# Reshaping a nanobody against a RidA family protein

The target is a RidA family protein: MPPKKAVVPRRLPAAIGPYSPGITIGELCFVSGQLPLPPDGGPLPETIERQTEQAIRNLEAVLAEEGLGLADVVKVSVFLTDLDDFAAMNGIYAQRFPAPRPARTVVEVSRLPQGSRIEIEAIAHR

The starting nanobody, numbered sequentially rather than by an antibody scheme: QLQLVESGGGLVQAGGSMRLSCAASGTYEKAAFGWHRQAPGKQRELVARIEDGETGYDDSVKGRFTISRDNTKNTVYLQMNSLKVEDTAVYYCAAVVSESKDWLNFKFYWGQGTQVTVSS

Computed backbone of the complex, before any changes:
């Protein structure tokens, strides 16, 4: 079994807490859930569309550390605090993930950190 | 609220050493600290990080740079050895802080930066 390696995205602030922003093992890259936090320290975007865009950009920054992009993603999990946001989230998502799009789960959760309305995690393959 | 003030930058010859300091003032429950650098014409990039004694480094500086923290002085250090011209950059101290014990809210703080220039 190949050893796992931590992904440390240089373009995002250092992670806080007992986890890695990403983990690679063999040809797979696991990306921790990304919140829509702007890397420069600004406030959360106000709309779900802008939060979706920011969360995807943060996900992309982790992937880029491994020379990967959104086209290499094979599985996505989307966590929303309100499924009434599904259509708006989906509109941004469709613009960012190229075909063939990854397998996907979308679910509603009670709360996300920072008062976020969306969190996105992913698995990518080389 | 947290304030970060960097010091220790300046001009150094290639092969030399320099120590940067980041004084942190304010209150927080938990924090992760990092040093980032921005070379001319490039994006700001994380160089080293520390949280609860656990450290991490960009490959370009492994074995040459050491991040450490003195909790009694609330100061984070970056010891830079075997400096190269490509290490020339503005170095920024950054913190990601949890303002509550429940880990639900984070804020990012950036220092003003300190210039490091490595001459050949």
């Amino acid at each position: 079994m190949p050893p796992k390696k931590a992904v440390v995205p240089r373009r995002l602030p250092a992670a806080i807490g007992p986890y890695s922003p990403g983990i690679t093992i063999g040809e797979l890259c696991f990306v921790s859930g990304q919140l829509p936090l702007p890397p420069d320290g600004g406030p959360l975007p106000e709309t779900i569309e802008r939060q979706t865009e920011q969360a995807i950009r943060n996900l992309e920054a982790v992937l880029a550390e491994e020379g990967l992009g959104l086209a290499d993603v094979v599985k996505v999990s989307v966590f929303l605090t309100d499924l009434d946001d599904f259509a708006a989230m989906n509109g941004i998502y469709a613009q960012r993930f190229p075909a063939p799009r990854p397998a996907r789960t979308v679910v509603e959760v009670s709360r996300l950190p920072q008062g976020s309305r969306i969190e996105i995690e992913a698995i990518a393959h080389r | 609220q947290l304030q970060l003030v960097e010091s220790g930058g300046g001009l150094v010859q290639a092969g030399g050493s320099m120590r940067l300091s980041c004084a942190a003032s304010g209150t927080y429950e938990k924090a992760a600290f990092g040093w980032h650098r921005q070379a001319p014409g490039k994006q700001r990039e994380l160089v080293a990080r520390i949280e609860d004694g656990e450290t991490g480094y960009d490959d370009s500086v492994k074995g040459r740079f050491t991040i450490s923290r003195d909790n009694t002085k609330n100061t984070v250090y970056l010891q830079m050895n075997s400096l190269k011209v490509e290490d020339t950059a503005v170095y920024y101290c950054a913190a990601v802080v949890s303002e509550s014990k429940d880990w639900l809210n984070f804020k990012f703080y950036w220092g003003q930066g300190t210039q490091v220039t490595v001459s050949s």

Every structure and binding outcome described here is computed, not measured.

## The loops around target Ile16

The first variant, Ala32Tyr/Val96Ala/Ser98Lys/Phe106Thr, is predicted to bind worse than the starting nanobody, which remains the reference, the design each new variant is built on and compared with. Originally, binder residues Ala32, Val96 and Phe106 all rest against target Ile16, while Ser98 only grazes it. The variant cannot be placed reliably on the target. Disturbing this hydrophobic cluster is a plausible cause, though no single substitution can be blamed.

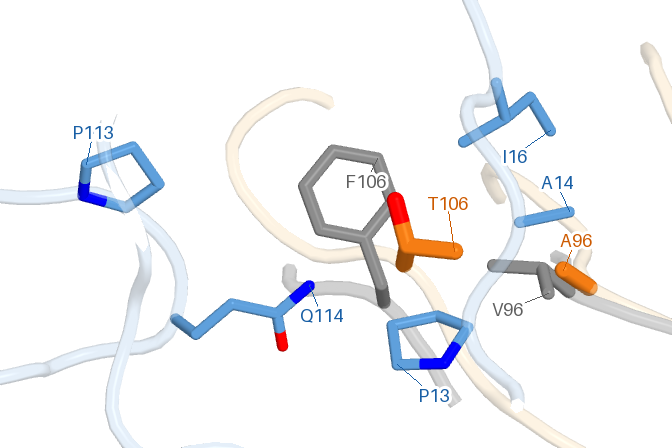
Phe106Thr and Val96Ala near target Ala14, Ile16 and Gln114, with old side chains in gray, new ones in orange and target residues in blue. In every panel, a dashed line is a polar contact in that particular model; the description keeps to bonds found in a majority of the models.

Val97Asn, in CDR3, also worsens predicted binding. The valine hardly reaches target Ile16, and the new model is too uncertain to interpret, so contacts do not explain the loss.

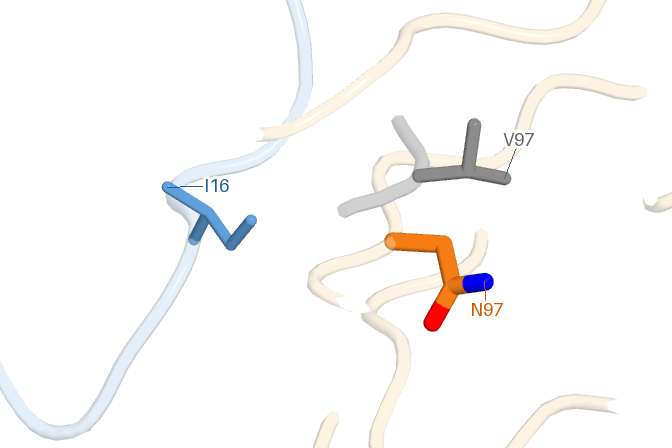
Val97Asn beside target Ile16.

With Lys30Arg in CDR1, the nanobody is predicted to bind better. Lysine only brushes target Ile16, whereas arginine lies against it, perhaps because its longer reach and flat guanidinium group offer more surface at the same charge. This variant becomes the reference.

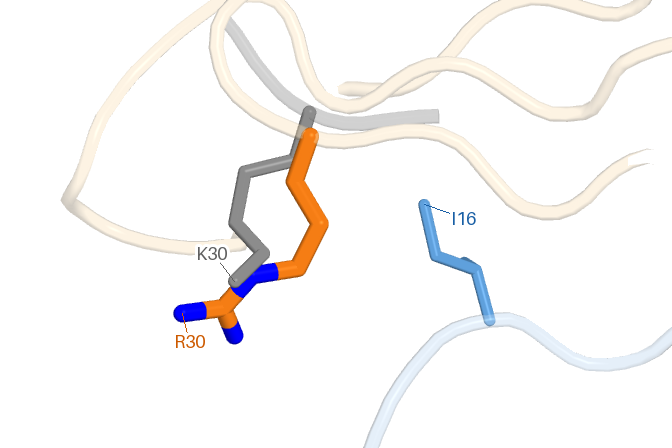
Lys30Arg beside target Ile16.

## Target Arg10, Ile16 and Gln114

Asp58Glu, in CDR2, is predicted to bind worse. Either acid touches target Arg10 and forms a salt bridge with it, and glutamate even avoids the aspartate's close approach to the like-charged target Glu65. The contacts leave this result unexplained, and Asp58 stays.

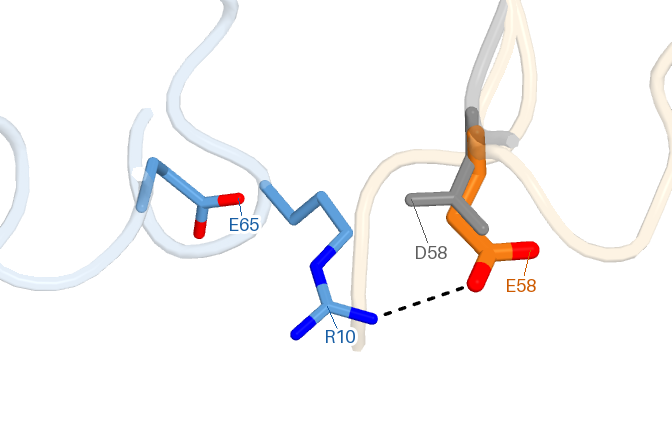
Asp58Glu with target Arg10 and Glu65.

Ala32Leu makes predicted binding far worse. The small CDR1 alanine sits directly against target Ile16, and with leucine no dependable binding arrangement emerges. Space here is probably limited, so a side chain can match its neighbour's hydrophobicity and still fit poorly.

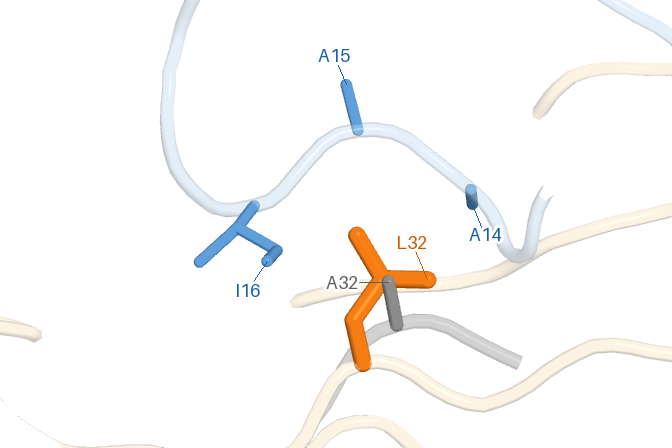
Ala32Leu next to target Ala14, Ala15 and Ile16.

For Phe106Leu, in CDR3, the prediction is worse binding. In the current reference, the phenylalanine leans on target Gln114 and hydrogen-bonds to it through the backbone. Leucine keeps both interactions and adds contact with target Ile16, so no lost contact accounts for the result. The aromatic ring may help shape the binder's loop.

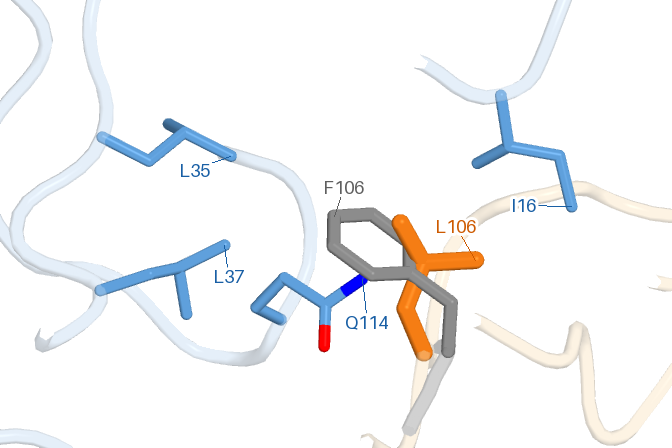
Phe106Leu among target Ile16, Leu35, Leu37 and Gln114.

## Across the target's loops

Glu51Ile/Val96Phe/Leu104His/Phe108Val is expected to bind far worse. In the reference, binder Glu51 hydrogen-bonds to the backbone of target Gly17, Val96 touches target Ile16, Leu104 pairs backbones with target Gln114, and Phe108 lies against target Pro13, Leu37 and Gly41. The variant's placement is uncertain. Losing a polar side chain, crowding position 96 and shrinking position 108 could each contribute.

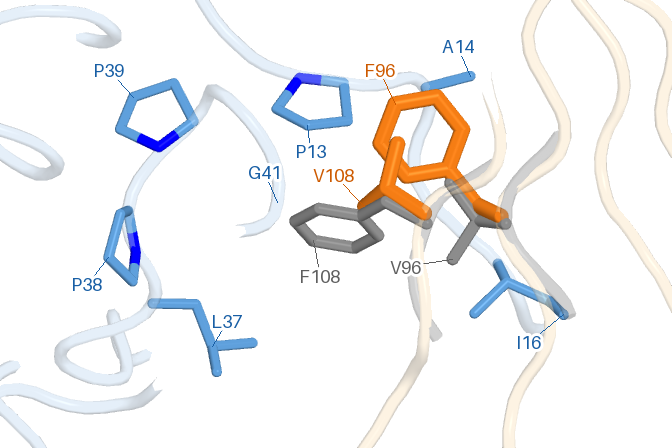
Phe108Val and Val96Phe laid onto the earlier design's pose, near target Pro13, Ile16, Leu37 and Gly41.

Ala31Met/Arg49Gly/Asp58Ser/Val97Lys likewise gives far worse predicted binding. It removes the binder's Arg49 side chain, which meets target Ala14, and the acid that pairs with target Arg10. Binder positions 31 and 97 previously only skim target Ile16. Without a trustworthy model of the complex, these effects cannot be separated.

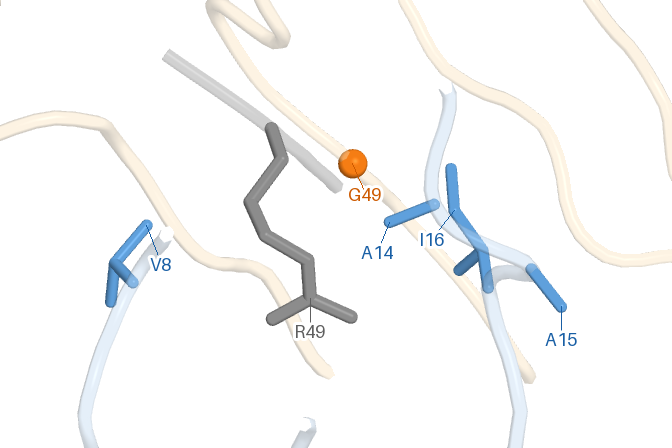
Arg49Gly with target Val8, Ala14, Ala15 and Ile16.

Predicted binding is also far worse for Ala31Ile/Ala32Ile/Asp58Ser/Val96Tyr. Larger side chains replace the binder's compact ones around target Ile16, and serine cannot supply the salt bridge to target Arg10. Crowding and lost charge pairing are reasonable suspects, although the new contacts are unresolved. The reference still carries only Lys30Arg.

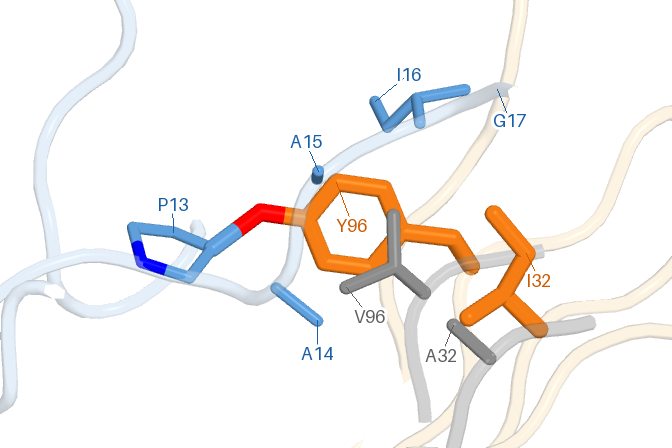
Val96Tyr and Ala32Ile along target Pro13 to Gly17.

## CDR3 beside target Ile16

Ser98Ala is predicted to bind better and joins Lys30Arg in the reference. Neither serine nor alanine does more than graze target Ile16, and binder Trp103 actually loses a contact with target Pro18. The interface offers no clear explanation, though alanine might favor a useful CDR3 conformation.

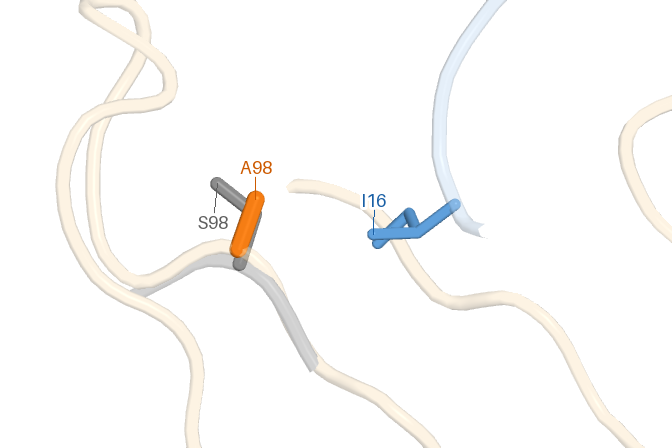
Ser98Ala beside target Ile16.

On this new background, Phe106Leu again comes out worse in predicted binding. As before, leucine retains the contact and backbone hydrogen bond with target Gln114 while also reaching target Ile16. The repeat supports a preference for phenylalanine that its contacts alone do not reveal.

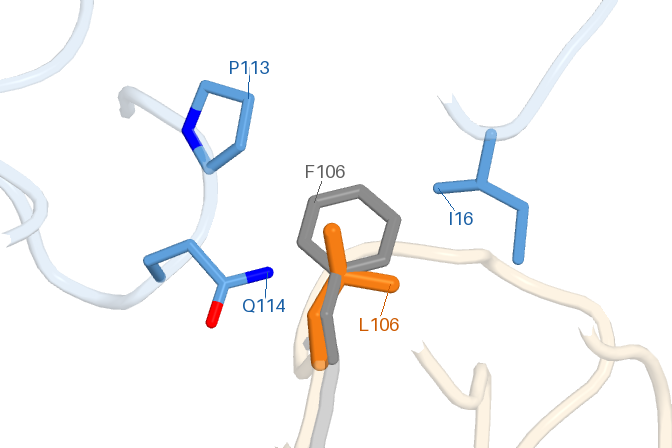
Phe106Leu with target Ile16, Pro113 and Gln114.

## Target Ala14 and Val8

Ala32Val/Gly56Tyr/Val96Thr/Asn105Glu is predicted to bind far better, and all four substitutions enter the reference. Binder Val32 and Thr96 keep their predecessors' contact with target Ile16 and extend to target Ala14, where the threonine also hydrogen-bonds to the backbone. Tyr56 in CDR2 settles against target Val8, which glycine scarcely reached. Glu105, like the asparagine before it, hardly touches target Gln114.

Elsewhere, binder Arg30 picks up contact with target Ile16 again, and Phe108 adds target Pro38 and Pro39. Binder Arg49 lets go of target Ala14 and Ala15, and Glu51 of target Ile16. Valine may fit at position 32 because it is shorter than leucine, but this variant cannot assign credit to any one change.

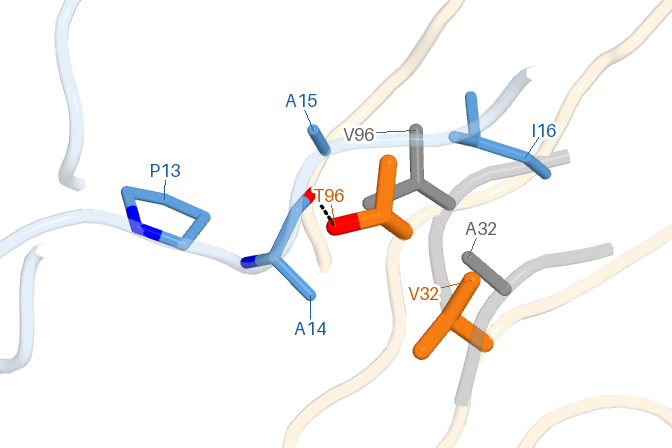
Val96Thr and Ala32Val along target Pro13 to Ile16.

Arg30Leu/Tyr56Ala/Thr96Ala/Phe108Tyr leaves predicted binding far worse. The alanines remove the ring that covers target Val8 and the hydroxyl that can bond to target Ala14. The other substitutions alter side chains facing target Ile16 and the proline-rich patch around target Leu37. The modelled complex is too uncertain to show which matters most.

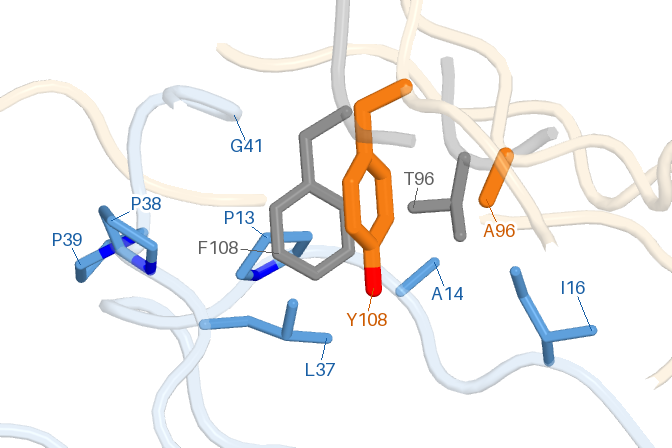
Phe108Tyr and Thr96Ala near target Pro13, Ala14, Ile16 and Leu37 to Pro39.

The single reversion Thr96Val is predicted to bind far worse. Valine is about the size of threonine and still touches target Ala14 and Ile16, even adding Pro13, but it cannot make the hydrogen bond to Ala14's backbone. Binder Phe108 also trades target Pro38 for Gly41. Since only a hydroxyl has become a methyl, that hydrogen bond is the likeliest reason to keep Thr96. Even a hydrophobic target loop has polar backbone groups that benefit from a partner.

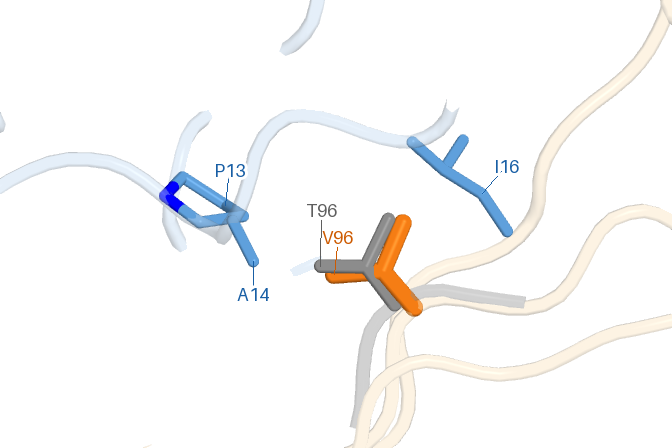
Thr96Val with target Pro13, Ala14 and Ile16.

Tyr56Phe leaves predicted binding about the same. Both rings rest on target Val8, suggesting that this hydroxyl contributes little. Binder Arg30 loses its contact with target Ile16 at no evident cost, and the reference keeps Tyr56.

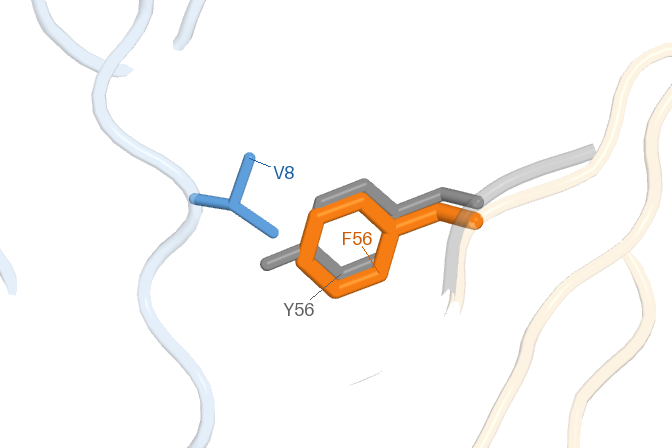
Tyr56Phe beside target Val8.

## CDR3 at target Gly17 and Gln114

With Asp58Tyr/Val97Ile/Trp103Ser/Phe106Leu, modelled binding is far worse. Binder Tyr58 touches and hydrogen-bonds to target Arg10 but gives up the salt bridge. Ser103 loses nearly all of the tryptophan's coverage of target Ile16 and Gly17. Binder position 97 remains peripheral, and Leu106 preserves the phenylalanine's contacts.

Binder Leu104 also loses its backbone hydrogen bond with target Gln114, and Phe108 its contact with target Pro38. Several of these losses may add up, and the variant is set aside.

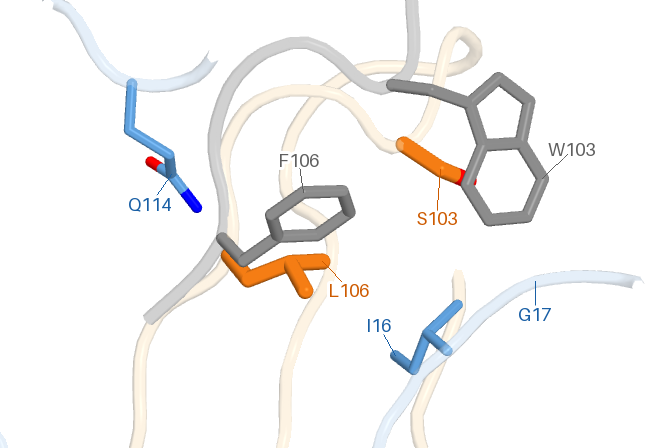
Phe106Leu and Trp103Ser near target Ile16, Gly17 and Gln114.

## The whole interface

The best design overall carries Lys30Arg/Ala32Val/Gly56Tyr/Val96Thr/Ser98Ala/Asn105Glu and is predicted to bind far better than the start, with a confidently modelled interface.

Its sequence is: QLQLVESGGGLVQAGGSMRLSCAASGTYERAVFGWHRQAPGKQRELVARIEDGETYYDDSVKGRFTISRDNTKNTVYLQMNSLKVEDTAVYYCAATVAESKDWLEFKFYWGQGTQVTVSS

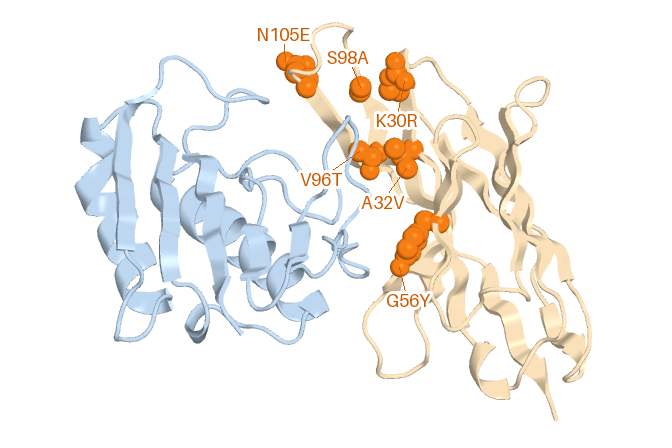
The final complex, with the target in pale blue, the binder in pale orange and side chains that differ from the start as orange spheres.

The predictions favor a binder that surrounds target Ala14 and Ile16 while satisfying the backbone there. The clearest preference is for threonine at binder position 96, compact and able to donate a hydrogen bond. Around it sit a small hydrophobic residue at 32 and the aromatic Trp103 and Phe106. Arg30 and Ala98 each help on their own, though for less certain reasons.

Farther out, the favored design places an aromatic ring at 56 against target Val8, Phe108 against the target's prolines and Leu37, and Asp58 opposite target Arg10. It also keeps backbone hydrogen bonds from Leu104 and Phe106 to target Gln114. The binder's framework takes part too, with Gln43, Glu45 and Leu46 at target Arg10 and Arg11, and Trp110 at target Pro39 and Asp40, although no variant tests these positions.

The predictions argue against leucine at binder positions 32 or 106, glutamate at 58, valine at 96 and asparagine at 97. Aromatic bulk at 32 or 96, a neutral residue at 58 and smaller side chains at 103 or 108 also look unfavorable, but that evidence comes only from combined substitutions.